How does an antibody grip a helical surface that mixes exposed aromatic rings, small hydroxyl groups and positive charges? The rings need cover, while polar groups taken out of water need new partners. The target posing this problem is a response regulator transcription factor from Archangium.

Target sequence: MPIARLAREAGLTPREASILDALSRGRSHKEVATELGVAYFTVTTHVRNLFLKLGVNNRIDALNAVRRARPQAEVGL

Starting antibody Fv: VH: EVQLVESGGGLVQPGGSLRLSCAASGFTFSKYAMHWVRQAPGKGLEWVAYIDAGISETDYADSVKGRFTISADTSKNTAYLQMNSLRAEDTAVYYCSRMEQDPDDNSYLDYWGQGTLVTVSS VL: DIQMTQSPSSLSASVGDRVTITCRASQAIIKLLAWYQQKPGKAPKLLIYAISNLQSGVPSRFSGSGSGTDFTLTISSLQPEDFATYYCQSSQEYVTFGQGTKVEIK

All structures and binding changes here are computed, not measured in a laboratory. Numbering is sequential along each chain. Binder residues are marked heavy or light, and all others belong to the target. The parent is the best design so far.

## Variant 1

Is heavy D52G/Q101Y affinity-enhancing, affinity-reducing or neutral?

Strongly affinity-reducing, by prediction. In the parent, heavy Asp52 forms a salt bridge with Arg48, and heavy Gln101 hydrogen-bonds to Thr44, Thr45, Arg48 and the Phe41 backbone. The variant cannot be placed reliably. Removing a charge and replacing an amide with a bulky ring plausibly dismantles this network.

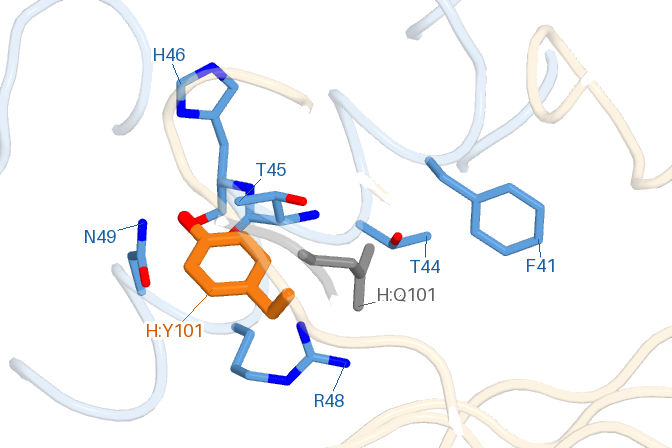
Heavy Q101Y is overlaid on the parent's pose near Phe41, Thr44, Thr45 and Arg48, with the old side chain gray, the new one orange and target residues blue. Each close-up shows one of several predicted models, with close polar atoms joined by dashes; the text counts only contacts that most of the models share.

## Variant 2

What happens to binding with light I30G/Y94G?

Predicted binding increases, and this becomes the parent. Light Ile30 only grazes Gly37, so its removal sacrifices little contact. Light Tyr94 rests against Tyr40, whereas glycine merely brushes Tyr40 and Phe41.

Although some contacts disappear elsewhere, heavy Glu57 gains a hydrogen bond to Tyr40, heavy Asp59 pairs with Lys30, and heavy Ser107 meets Phe41. Less light-chain bulk may let the heavy chain settle better.

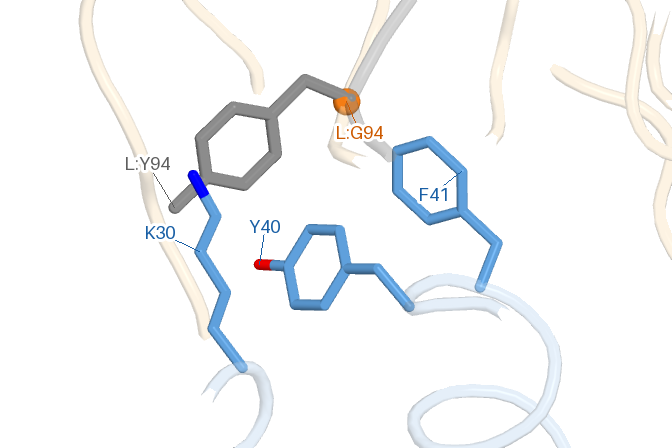
Light Y94G is shown with Lys30, Tyr40 and Phe41.

## Variant 3

How does heavy K31N/Q101F change affinity?

It is predicted to lower it sharply. Heavy Asn31 turns a glancing contact with Arg48 into a hydrogen bond through its own backbone. Heavy Phe101 lies against Phe41 but cannot reproduce glutamine's bonds to that residue's backbone, Thr44 and Thr45. Ring packing seems a poor substitute here.

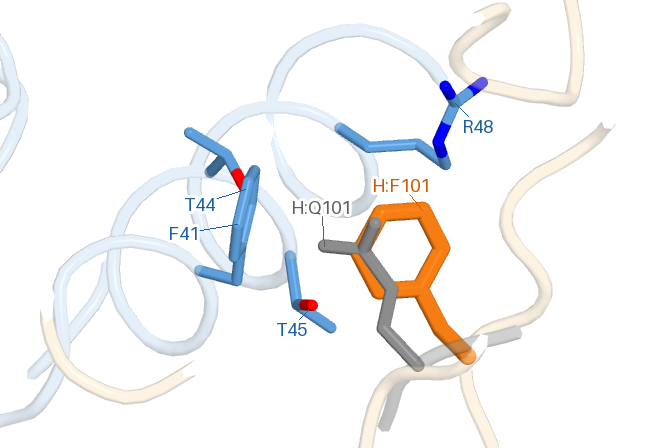
Heavy Q101F is shown with Phe41, Thr44, Thr45 and Arg48.

## Variant 4

How does heavy M99E/Q101L/P103D alter recognition of the target?

Modelled recognition worsens greatly, leaving no dependable binding geometry. Glutamate puts a charge where heavy Met99 covers Phe41, and leucine lacks the hydrogen-bonding amide of heavy Gln101. Either could be costly, and although heavy Pro103 has no lasting target contact, replacing it may loosen the loop.

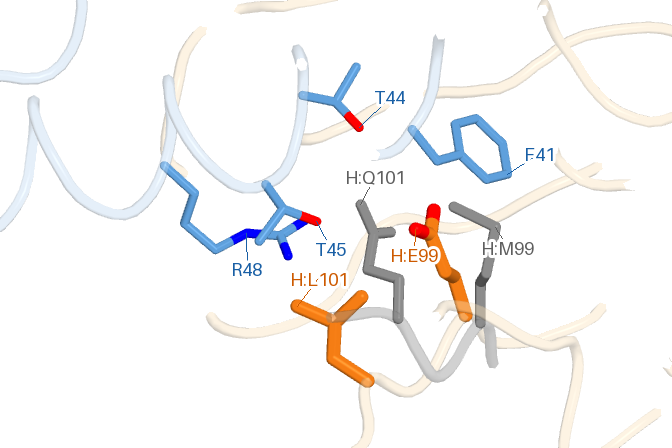
Heavy Q101L and M99E appear with Phe41, Thr44, Thr45 and Arg48.

## Variant 5

Does heavy Y50F/S56N/D105Q bind more tightly than the parent?

No, predicted binding is weaker. Heavy Phe50 still contacts Tyr40 and Phe41 but lacks the hydroxyl that bonds to Tyr40. Heavy Asn56 loses serine's bond to the Asn57 backbone, and heavy Gln105 gives up aspartate's bond and packing with Thr42. The costs of these losses cannot be separated.

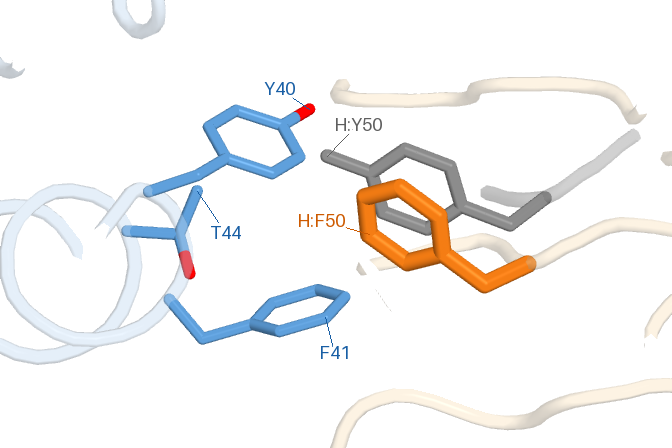
Heavy Y50F is shown with Tyr40, Phe41 and Thr44.

## Variant 6

How does heavy S56T/D102G stack up against the parent?

Far behind it in computed binding. Heavy Thr56 keeps a hydroxyl yet loses the bond to the Asn57 backbone. Heavy position 102 has no persistent target contact either way, but glycine may relax CDR-H3: heavy Gln101 releases Thr44, and heavy Ser107 leaves Phe41.

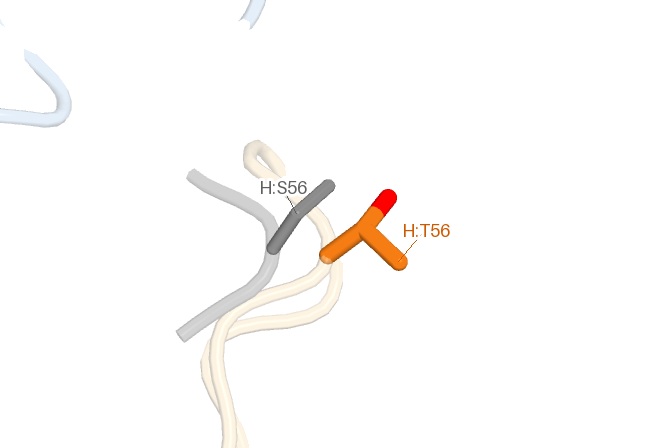
Heavy S56T is shown with the parent overlaid on the new pose and no target residue near enough to draw.

## Variant 7

Does heavy G54D/E57F enhance affinity, reduce it or leave it alone?

It greatly reduces predicted affinity. Heavy Asp54 makes a salt bridge with Arg48 that glycine cannot. However, heavy Phe57 trades glutamate's hydrogen bonds to His29 and Tyr40 for contact with Thr44. The binder shifts, and heavy Tyr50 parts from Tyr40, suggesting that the glutamate helps set the orientation.

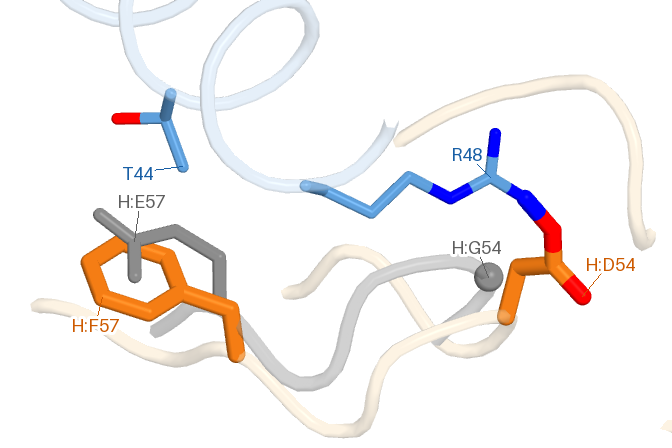
Heavy E57F and G54D appear with Thr44 and Arg48, with the parent overlaid on the new pose.

## Variant 8

Suppose heavy A33V/E57N is introduced: what happens to binding?

Expected binding drops steeply, and no trustworthy complex emerges. Asparagine is shorter than heavy Glu57 and uncharged, so it may fail to bridge His29 and Tyr40. Heavy Ala33 only skims Arg48, but a branched valine could crowd its surroundings.

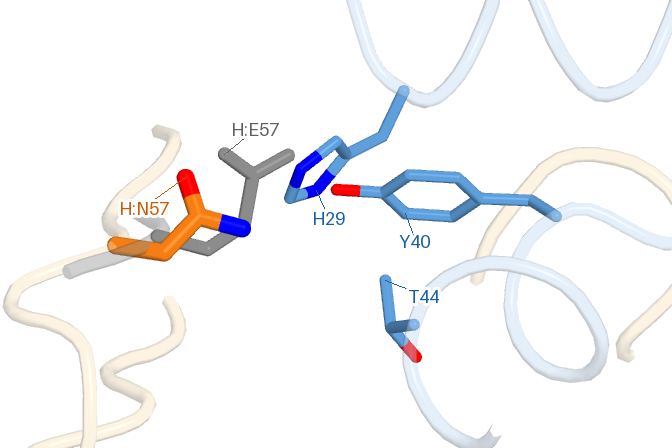
Heavy E57N is overlaid on the parent's pose near His29, Tyr40 and Thr44.

## Variant 9

What does heavy H35K/S56N/D102S do to affinity?

The prediction is a large fall. Heavy Asn56 keeps the Asn57 backbone bond this time, and heavy position 102 remains unengaged. Heavy Lys35 presses on Phe41, which histidine hardly reaches, while heavy Tyr50 loses its Tyr40 bond and light Ser91 leaves Phe41. A charge beside this ring may disturb its neighbours.

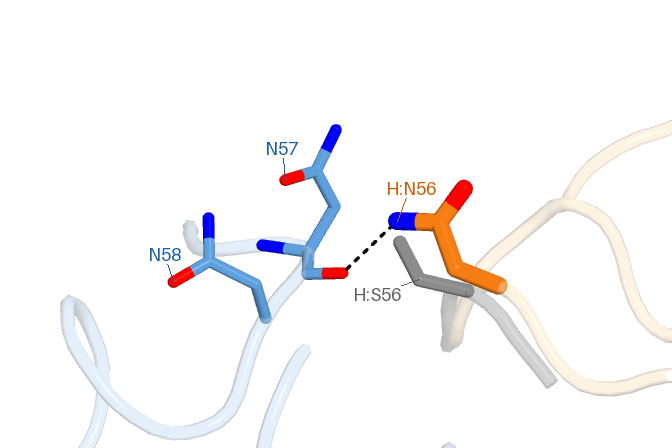
Heavy S56N is shown with Asn57 and Asn58.

## Variant 10

How does heavy G54R with light Q92K affect recognition?

Predicted recognition improves, and both mutations carry forward. Heavy Gly54 lightly touches Phe51, Val56 and Asn57, whereas arginine lies against Arg48. The charges are alike, but flat guanidinium groups can stack, which may offset repulsion.

Light Lys92 preserves glutamine's Ala39 contact and backbone bond with Tyr40. Elsewhere, heavy Ser56 adds a backbone bond with Asn57 and heavy Asp105 engages Thr45. Heavy Gln101 loses its Thr44 bond, so that bond appears dispensable.

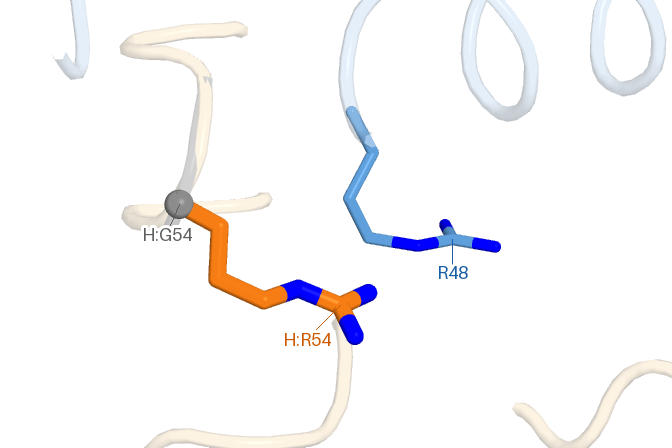
Heavy G54R is shown with Arg48.

## Variant 11

Is light K92Q/V95P a tighter binder than the parent?

No, it is modelled as weaker. Light position 92 keeps its contacts, and light Pro95 meets Phe41 more fully than valine does. Yet light Ser91 leaves Phe41, and heavy Asp105 loses its Thr42 packing and Thr45 bond. Proline may reshape the loop, though the loss of lysine could also matter.

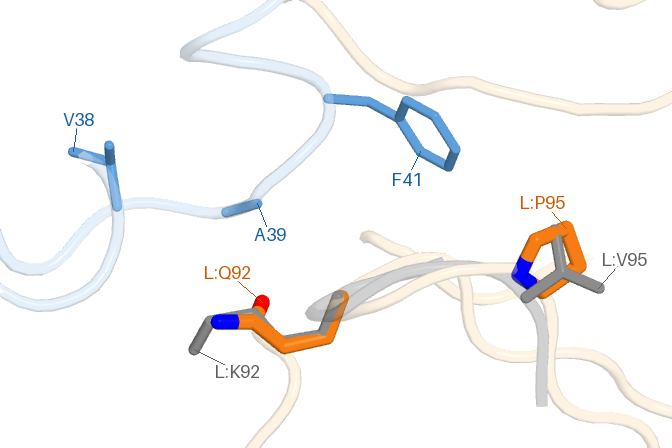
Light K92Q and V95P appear with Val38, Ala39 and Phe41.

## Variant 12

Where does heavy P103E/D105W/S107H stand against the parent?

Ahead of it in predicted binding, making it the new parent. Heavy Trp105 gives up aspartate's Thr45 bond but spreads across Thr42, Thr45 and now His46. Heavy His107 keeps serine's Phe41 contact and supplies its own bond to Thr45. Together they seem to cover more surface while keeping that threonine partnered. Heavy Glu103, like proline, makes no sustained contact.

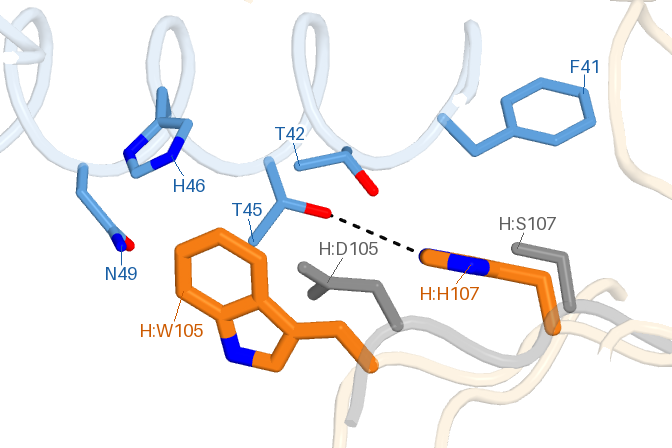
Heavy D105W and S107H appear with Phe41, Thr42, Thr45 and His46.

## Variant 13

How should the effect of heavy Y50S/D52K with light E93D on affinity be classified?

As severely affinity-reducing in the prediction, with no credible docking arrangement. Serine removes the heavy Tyr50 ring from Tyr40 and Phe41, and lysine reverses the charge that pairs heavy Asp52 with Arg48. Both look more disruptive than shortening light Glu93, which scarcely reaches Lys30 and Tyr40.

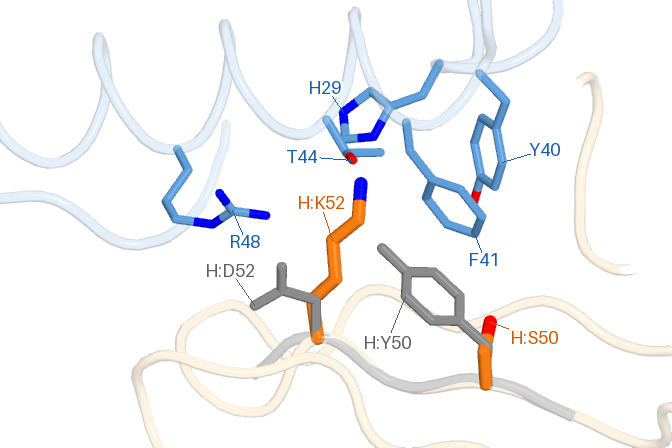
Heavy D52K and Y50S are overlaid on the parent's pose near Tyr40, Phe41 and Arg48.

## Variant 14

What becomes of binding with heavy R54G/H107V?

Computed binding decreases. Heavy Gly54 gives up the Arg48 packing, and heavy Val107 touches Phe41 but cannot bond to Thr45. A restored bond from heavy Tyr50 to Tyr40 apparently does not compensate.

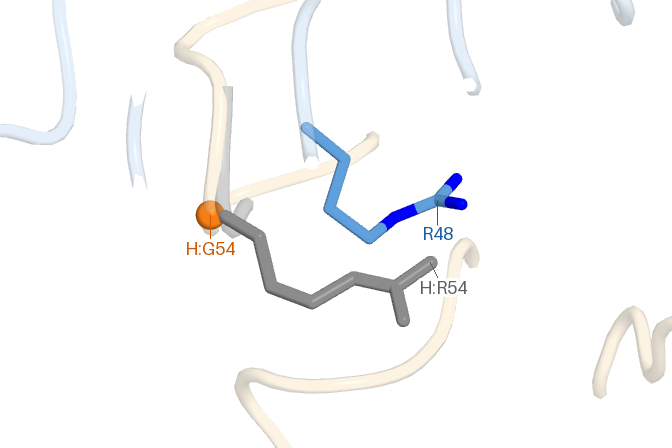
Heavy R54G is shown with Arg48.

## Variant 15

How does heavy I55P/D59Y with light K92R change affinity?

It is expected to lower it greatly. Heavy Ile55 nestles among Thr44, Val47, Arg48 and Phe51, while proline retains only Val47 and Phe51. Heavy Tyr59 touches Tyr40 but replaces the Lys30 salt bridge with a hydrogen bond, and light Arg92 loses the Tyr40 backbone bond. Heavy Arg54 and heavy Ser56 also lose contacts, suggesting that proline distorts CDR-H2.

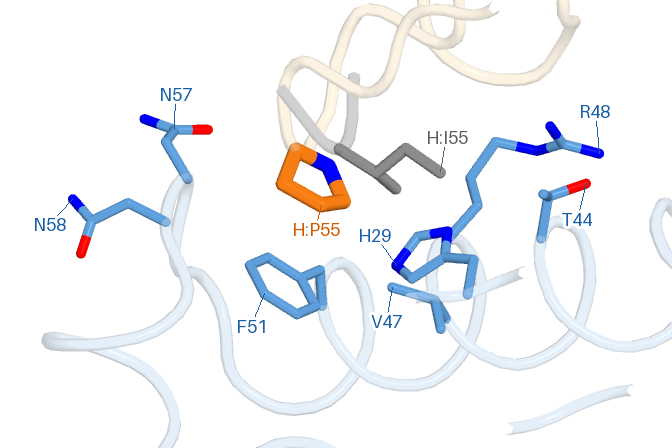
Heavy I55P is shown with Thr44, Val47, Arg48, Phe51 and Asn57.

## The resulting design

Variant 12 is the best overall, with predicted binding far better than the start and a confidently modelled interface. It carries heavy G54R/P103E/D105W/S107H and light I30G/Q92K/Y94G.

Final sequence: VH: EVQLVESGGGLVQPGGSLRLSCAASGFTFSKYAMHWVRQAPGKGLEWVAYIDARISETDYADSVKGRFTISADTSKNTAYLQMNSLRAEDTAVYYCSRMEQDEDWNHYLDYWGQGTLVTVSS VL: DIQMTQSPSSLSASVGDRVTITCRASQAIGKLLAWYQQKPGKAPKLLIYAISNLQSGVPSRFSGSGSGTDFTLTISSLQPEDFATYYCQSSKEGVTFGQGTKVEIK

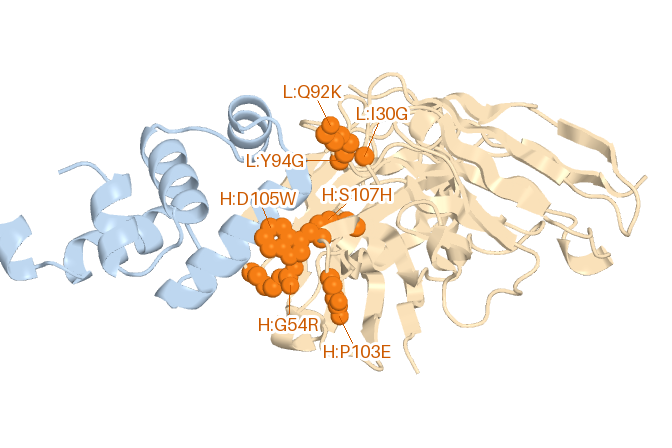
The final complex shows the target in pale blue and the binder in pale orange, with side chains changed from the start as orange spheres.

## What this target wants

Because every variant combines mutations, preferences at single positions are inferences. Around Tyr40 and Phe41, the predictions favor uncharged packing from heavy Tyr50, heavy Met99 and light Ser91, a backbone bond from light position 92, and little bulk at light position 94. Along the helix, they favor a branched hydrophobe at heavy 55, arginine at heavy 54, a broad ring at heavy 105 and a hydrogen-bonding ring at heavy 107.

They also favor specific polar partners: heavy Asp52 and heavy Gln101 for Arg48, heavy Glu57 for His29 and Tyr40, heavy Asp59 for Lys30, and heavy Ser56 for the Asn57 backbone. They disfavor swapping these partners for hydrophobic groups, putting charge beside Phe41, and placing proline at heavy 55 or light 95.